The target is a tyrosine recombinase from Enterobacterales.

Target sequence: MPNRRYLTESEVHRLLVAAKQGRNPERDCCLIWMCYIHGCRVSEISHWRLSDVDFASECIYIHRLKNGFSTIHPLYPIEKEVLFSWIAKRSSYKNAESDWVFLSRNGNRISRQVMTPTY

Starting nanobody, numbered sequentially along the chain: QVQLVESGGGLVQAGGSLRLSCAVSGRTSRFSPNGWFRQAPGKEREFVATIISRIRLTLYADSVKGRFTISRDTAKNMVFLQMNSLKIEDTALYYCAVATRLSYDGLPNPDFYDYWGQGTQVTVSS

Backbone model:
Amino acid sequence: MPNRRYLTESEVHRLLVAAKQGRNPERDCCLIWMCYIHGCRVSEISHWRLSDVDFASECIYIHRLKNGFSTIHPLYPIEKEVLFSWIAKRSSYKNAESDWVFLSRNGNRISRQVMTPTY
Amino acid sequence: QVQLVESGGGLVQAGGSLRLSCAVSGRTSRFSPNGWFRQAPGKEREFVATIISRIRLTLYADSVKGRFTISRDTAKNMVFLQMNSLKIEDTALYYCAVATRLSYDGLPNPDFYDYWGQGTQVTVSS
């Protein structure tokens, strides 16, 4: 189970439907799922790094902004699916060699503003 | 253009070990899947293992899991397959392959891979 829940299942569904019709469906769907499952804020998820993702071990290190400690979280099957789908699409974005998991179309780390209309 | 040259094959007794190497030349990225496949006489080419080093993804066929280890040296542009506890059934021509796309469902599929080496023979005797 996720560590915390902000959203109901119906709210997540509504957000996913909207994201699928947007400009960045794979990215935004992945972000919504990660927020839902891990109970993370967008500002935290925007700092995730590819070097912290470990598909072989099926886990991710999550760095906490407040105290600097990292925690290890499992990647559930839906997370692996949406994360890999995003990473595959991410290869076509600018600055794809960046270590940030989530990129804007300009190749920068995503900002809270990018996600406000969707979330 | 990507070119692949396998080496390290040979004859080995059951229970033994071999290490296959694949020299990769040309443009690749750490996001590129690098796979090993094998083909025994009269059989279809079958998936052995794949690696995507950028995201530390490894995937193994059930028949080799726990015995084989895939790795990549990105600085030297080399891919390796360490094969331990070899069985007679592991006898095959082993191919190194590289894909230029990412697709999870495509990783075990030989049709997904765009570049192939010539193969190196592994023969396991009793």
């Amino acid at each position: 189970m996720p560590n915390r829940r902000y959203l109901t299942e119906s709210e997540v569904h509504r957000l996913l439907v909207a994201a699928k019709q947007g400009r960045n469906p794979e990215r935004d769907c992945c972000l919504i799922w990660m927020c839902y499952i891990h109970g993370c804020r967008v500002s935290e998820i925007s700092h995730w790094r590819l070097s912290d993702v470990d598909f072989a071990s099926e886990c991710i290190y999550i760095h906490r902004l407040k105290n600097g400690f990292s925690t290890i979280h499992p990647l559930y099957p839906i997370e692996k699916e949406v994360l890999f789908s995003w990473i595959a699409k991410r290869s076509s974005y600018k600055n794809a060699e960046s270590d940030w998991v989530f990129l804007s179309r300009n190749g920068n780390r995503i900002s809270r503003q990018v996600m406000t209309p969707t979330y | 253009q990507v070119q692949l040259v396998e080496s390290g094959g040979g004859l080995v007794q059951a229970g033994g070990s071999l290490r296959l190497s694949c020299a990769v030349s040309g443009r690749t990225s750490r996001f590129s899947p690098n796979g090993w496949f094998r083909q025994a006489p009269g059989k279809e080419r079958e998936f052995v293992a794949t690696i995507i080093s950028r995201i530390r993804l490894t995937l193994y066929a059930d028949s080799v899991k726990g015995r084989f280890t895939i790795s990549r040296d990105t600085a030297k542009n080399m891919v390796f397959l360490q094969m331990n506890s070899l069985k007679i059934e592991d006898t095959a021509l082993y191919y190194c392959a590289v894909a230029t796309r990412l697709s999870y469902d495509g990783l075990p599929n030989p049709d997904f891979y765009d570049y192939w080496g010539q193969g190196t023979q592994v023969t396991v005797s009793s």

All structures and binding effects described here are predicted by computation, and none has been measured.

## Variant 1: I52V and Y104E

Binder residues I52 in CDR2 and Y104 in CDR3 both rest against F84, on a target helix. What happens when I52V shortens one and Y104E makes the other acidic?

Prediction: Computed binding goes down, and the starting design remains the template. The variant has no reliable pose from which to read contacts. Both substitutions may strip nonpolar cover from target F84, but this pair cannot separate their effects.

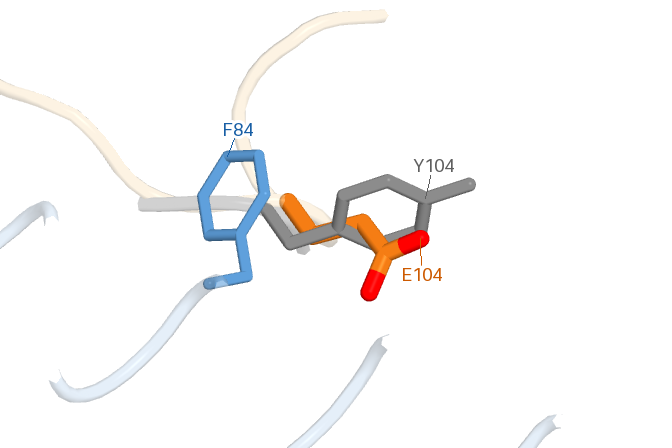
Y104E beside target F84, with the old side chain in gray, the new one in orange and the target in blue. These views use one predicted model apiece and draw its polar contacts as dashes; the text follows the consensus of the predictions, so the two can differ.

## Variant 2: I52V

Suppose binder Y104 stays and I52V is made alone. Can the contact with target F84 spare a single carbon?

Prediction: This substitution alone is enough to send computed binding down, so the template keeps I52. Again the nanobody cannot be placed with confidence. Valine may be too short to fill the space beside the aromatic ring.

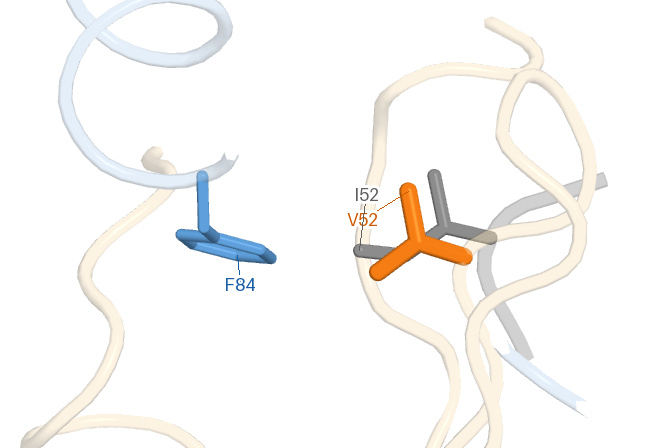
I52V beside target F84.

## Variant 3: R56Y and S103V

In CDR2, binder R56 lies against target D54, hydrogen bonds to the backbone of S51 and pairs backbone to backbone with A56. Binder S103 in CDR3 only grazes target F84. How do R56Y and S103V fare together?

Prediction: Computed binding falls, and neither substitution is kept. No dependable pose emerges. Losing a positive charge beside acidic target D54 is a plausible cost, although the valine could also contribute.

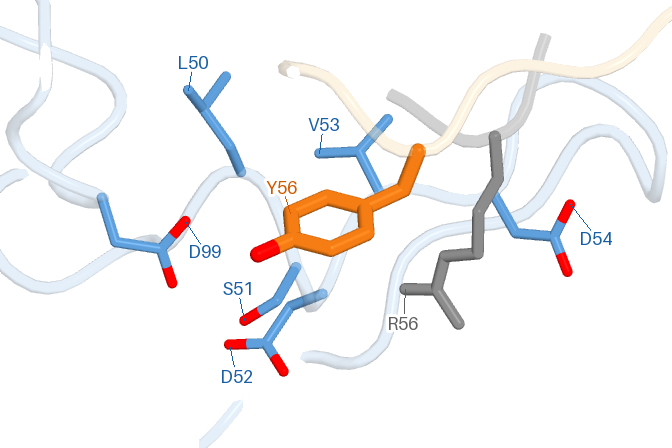
R56Y with target L50, S51, D52, V53, D54 and D99.

## Variant 4: R54L

Binder R54 in CDR2 touches target L50 and forms a salt bridge with D99 in a target loop. What does the purely nonpolar side chain of R54L do here?

Prediction: It brings computed binding down, and the template stands. With no trustworthy pose, the cause is uncertain. Leucine gives up the salt bridge, and its shape may not fit well enough in this template to compensate.

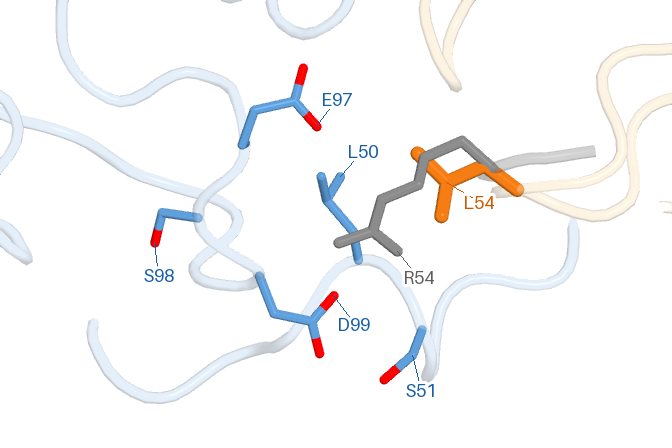
R54L with target L50, S51, E97, S98 and D99.

## Variant 5: F31L

The ring of binder F31 in CDR1 meets two helical target residues, L50 and I87. How does this patch respond to F31L, which is smaller but still hydrophobic?

Prediction: Computed binding goes up, and this variant becomes the template. L31 keeps both contacts, while binder I55 gains one with target V53. Leucine may fit these aliphatic partners more easily than a rigid ring, letting CDR2 settle closer.

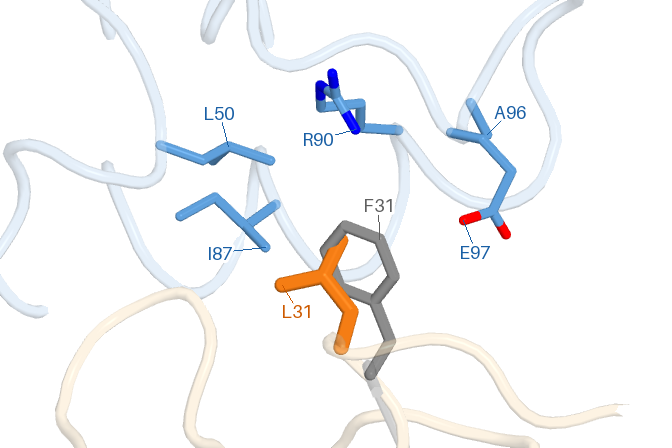
F31L with target L50, I87, R90, A96 and E97.

## Variant 6: T58I

Binder T58 in CDR2 just brushes A56 in a target loop. Does it matter if T58I replaces its hydroxyl with more hydrocarbon?

Prediction: Computed binding stays about level, and the template retains T58. The isoleucine makes no persistent contact with the target, so its added nonpolar surface probably goes unused.

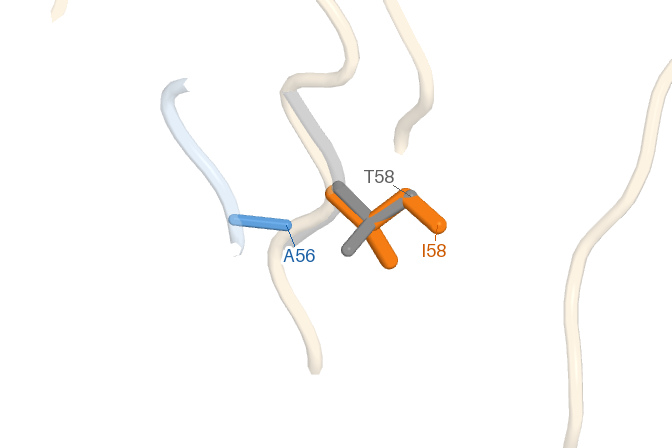
T58I near target A56.

## Variant 7: S29H and L57V

Binder S29 in CDR1 scarcely reaches target E97, whereas L57 in CDR2 nestles against target F55 and F84. What follows from combining S29H with L57V?

Prediction: Computed binding goes down sharply, and both substitutions are dropped. The pose is too uncertain to interpret. Pulling a side chain back from two aromatic rings seems the likelier cause, but the histidine cannot be excluded.

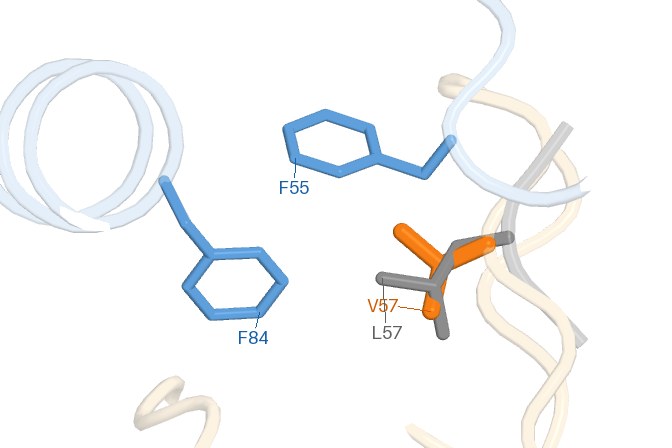
L57V with target F55 and F84.

## Variant 8: R54Q

In the current template, binder R54 contacts target L50, forms a salt bridge with D99 and hydrogen bonds to the backbone of E97 and S98. What if R54Q removes the charge but stays polar?

Prediction: Computed binding rises, and R54Q joins the template. Q54 still touches target L50 and hydrogen bonds to D99, and binder I55 now reaches L50 too. The salt bridge is evidently dispensable here, perhaps because a shorter side chain allows closer packing. The earlier leucine sat in a template with F31, so the two are not directly comparable.

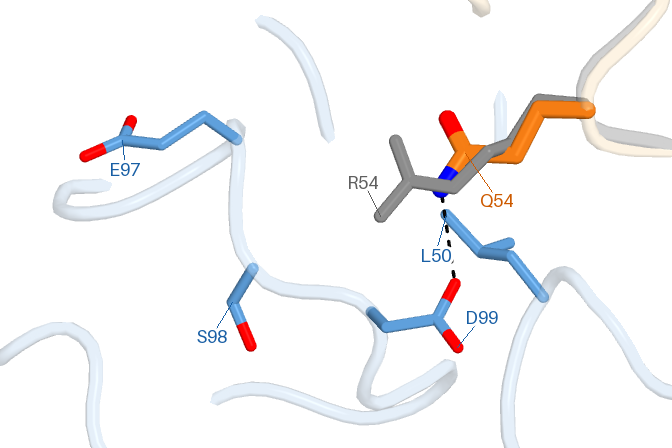
R54Q with target L50, E97, S98 and D99.

## Variant 9: S29R and Q54T

Binder S29 now has no stable partner, while Q54 contacts target L50 and D99. Where does lengthening the first with S29R and shortening the second with Q54T lead?

Prediction: The pair takes computed binding up, and both are carried forward. T54 keeps target L50 but loses the hydrogen bond to D99, and R29 lightly touches target S91 and E97. Neighboring binder R30 gains packing against target E97 and backbone-mediated hydrogen bonds with E97 and S98. Extra positive charge may suit this acidic loop, though neither substitution can be credited alone.

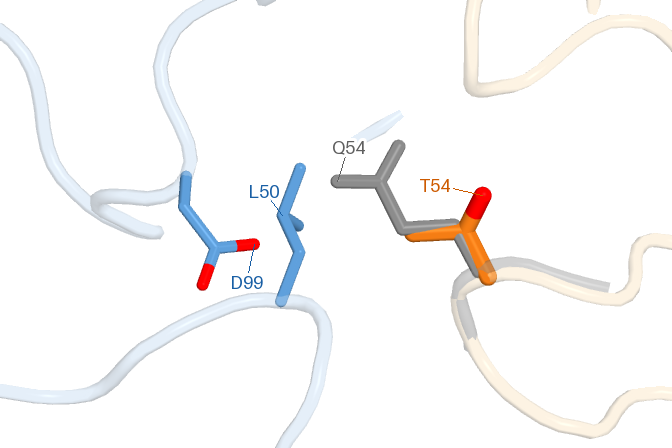
Q54T with target L50 and D99.

## Variant 10: I55M

Binder I55 in CDR2 sits among target L50, V53, F55 and F84, and its backbone hydrogen bonds to that of F55. Can the longer, unbranched side chain of I55M do the same job?

Prediction: Computed binding drops steeply, so I55 stays. Methionine keeps the backbone bond and most contacts, exchanging target L50 for I87. That exchange hardly explains so large an effect, although holding a more flexible chain in place may add to the cost.

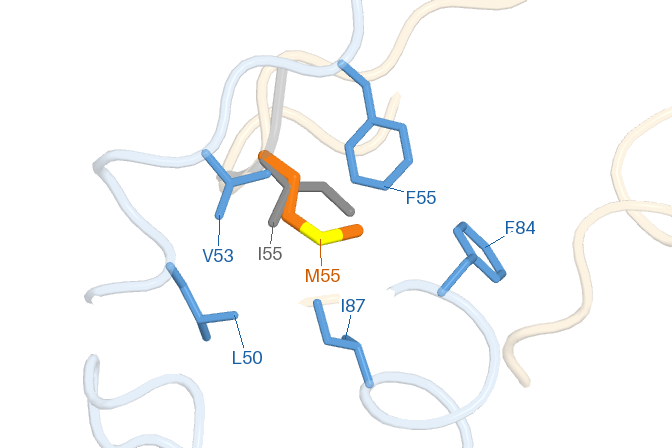
I55M among target L50, V53, F55, F84 and I87.

## Variant 11: I55D

The same binder isoleucine faces target L50, V53, F55 and F84. What does I55D, with its short acidic side chain, do in their company?

Prediction: Computed binding goes far down, and the template is unchanged. No convincing pose is found. A carboxylate here would probably have to shed water with no positive partner nearby, while also leaving hydrophobic space unfilled.

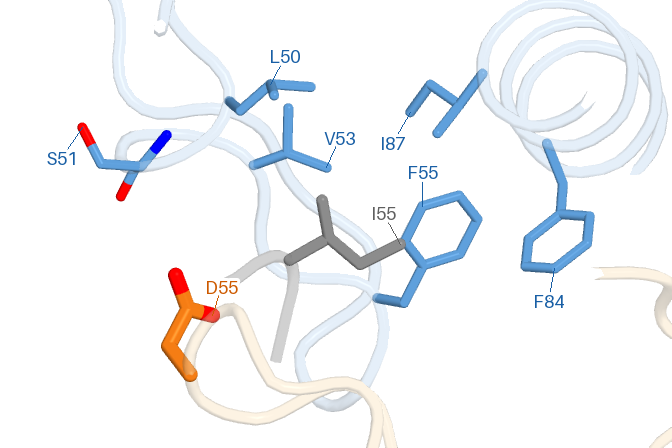
I55D laid onto the template's pose, with target L50, S51, V53, F55, F84 and I87.

## Variant 12: T54V

Binder T54 leans on target L50. T54V preserves its branched shape and swaps a hydroxyl for a methyl group. Does the target register the difference?

Prediction: Computed binding moves up, and V54 enters the template. Valine contacts both target L50 and S51, although binder I55 loses touch with target F84. Threonine made no hydrogen bond to the target, so a methyl is probably easier to bury there. Given the earlier leucine result, compact shape may matter along with hydrophobicity.

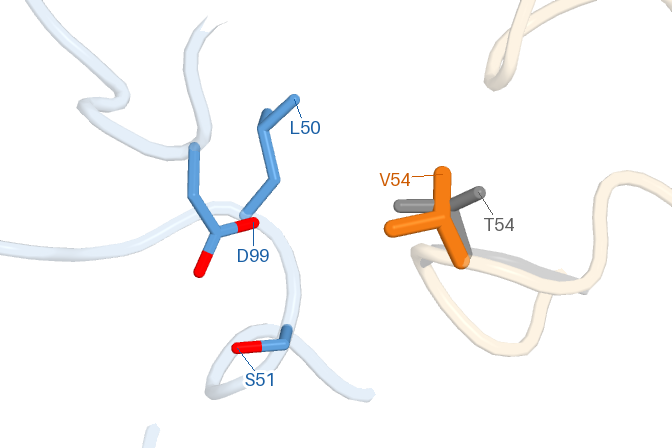
T54V with target L50, S51 and D99.

## Variant 13: P108T

Binder P108 in CDR3 has no lasting contact with the target. Does releasing its backbone constraint through P108T have an effect from a distance?

Prediction: Computed binding is essentially unchanged, and the template keeps proline. T108 finds no steady partner either, and binder R30 loses its packing against target E97 at little apparent cost. Position 108 probably lies too far from the interface to matter much.

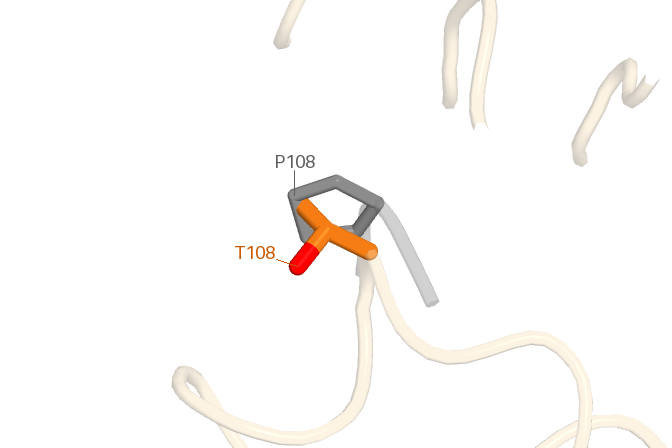
P108T, with no target residue close enough to be drawn.

## Variant 14: L57G

Binder L57 lies against the rings of target F55 and F84. What happens when L57G removes the side chain and frees the backbone?

Prediction: Down goes computed binding, by a wide margin, and L57 is retained. Glycine only skims target F55 and no longer reaches F84, while binder R30 loses a hydrogen bond to the backbone of target E97. A gap in the hydrophobic packing is the likely reason, which would also fit the variant containing L57V.

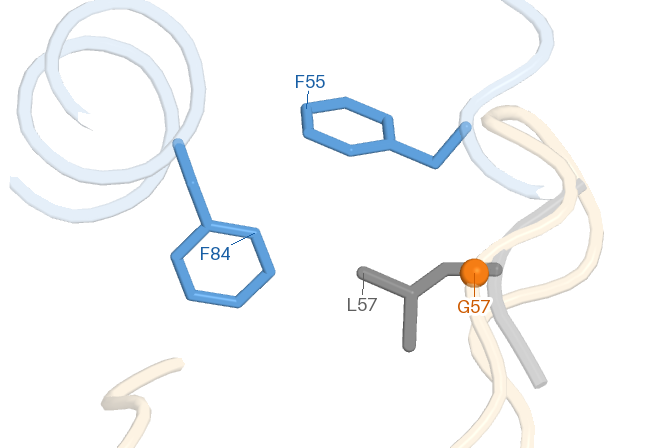
L57G with target F55 and F84.

## Variant 15: I55M beside V54

With valine next door, binder I55 now contacts target L50, V53, F55 and I87. Does I55M behave differently in this setting?

Prediction: Once more computed binding goes down heavily, and the template keeps isoleucine. M55 holds the backbone bond to target F55 and adds F84, but again lacks L50. The repetition suggests that isoleucine's branched shape and its reach toward L50 matter more than touching another residue.

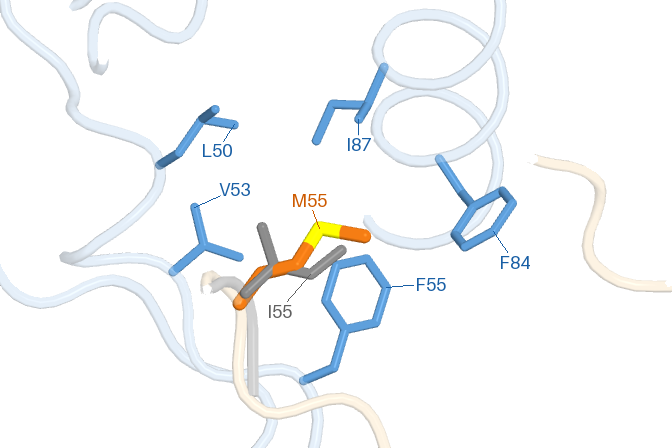
I55M with target L50, V53, F55, F84 and I87.

## Variant 16: T58Y and Y104R

Binder T58 has no consistent target contact, and Y104 rests on target F84. How does the design fare when T58Y adds one aromatic ring and Y104R trades another for a positive charge?

Prediction: Computed binding goes up, and both substitutions are adopted. Y58 reaches target A56, and R104 maintains contact with F84. Binder R30 no longer packs against target E97, nor binder I52 against F84. Tyrosine may span a gap that threonine and isoleucine cannot, and arginine may suit nearby target E81, though no salt bridge to it is seen. Their separate contributions are unknown.

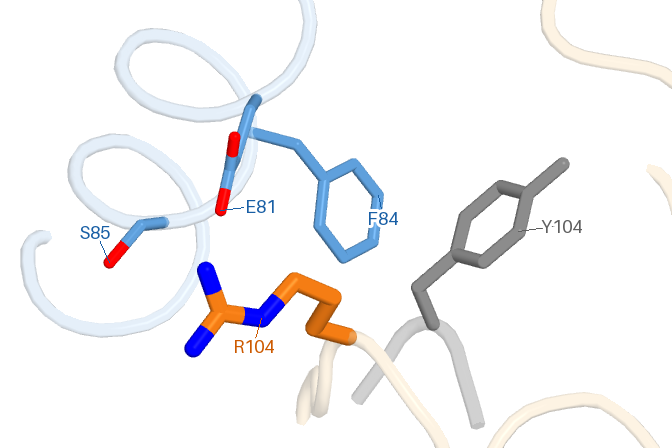
Y104R with target E81, F84 and S85.

## What this target wants

The best design is variant 16, which carries S29R, F31L, R54V, T58Y and Y104R relative to the start. Its computed binding is far higher, and its interface is modelled with confidence.

Final sequence: QVQLVESGGGLVQAGGSLRLSCAVSGRTRRLSPNGWFRQAPGKEREFVATIISVIRLYLYADSVKGRFTISRDTAKNMVFLQMNSLKIEDTALYYCAVATRLSRDGLPNPDFYDYWGQGTQVTVSS

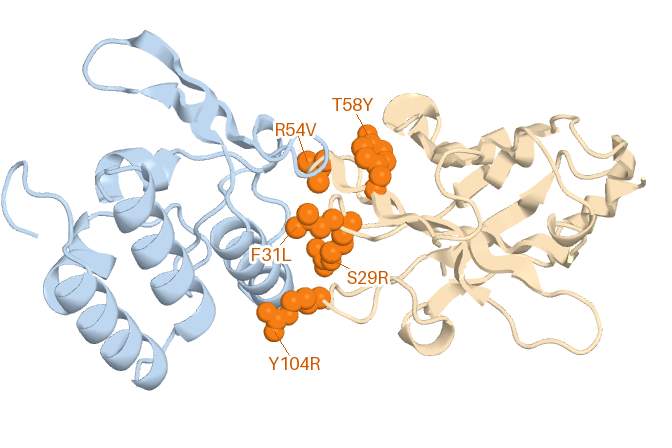
The final complex, with the target in pale blue, the binder in pale orange and side chains that differ from the start as orange spheres.

The predictions favor a binder that covers the target's hydrophobic patch of L50, V53, F55, F84 and I87 with closely fitting aliphatic side chains. CDR2 carries the center, with isoleucine at 55, leucine at 57 and a compact valine at 54. The backbones of binder I55 and R56 hydrogen bond to target F55 and A56, and R56 forms a salt bridge with target D54. Leucine is preferred to phenylalanine at binder position 31, and L102, never varied, covers target F84, I87 and A88.

Around the rim, the predictions favor designs with arginines at binder positions 29 and 30 near acidic target E97 and D99, along with binder Y58 and R104. None of these is tested in isolation.

They disfavor methionine or aspartate at binder position 55 and shorter side chains at 52 or 57. Leucine at 54 also lowers computed binding in the starting design, and tyrosine at 56 and glutamate at 104 are suspect, though each appears only in a pair.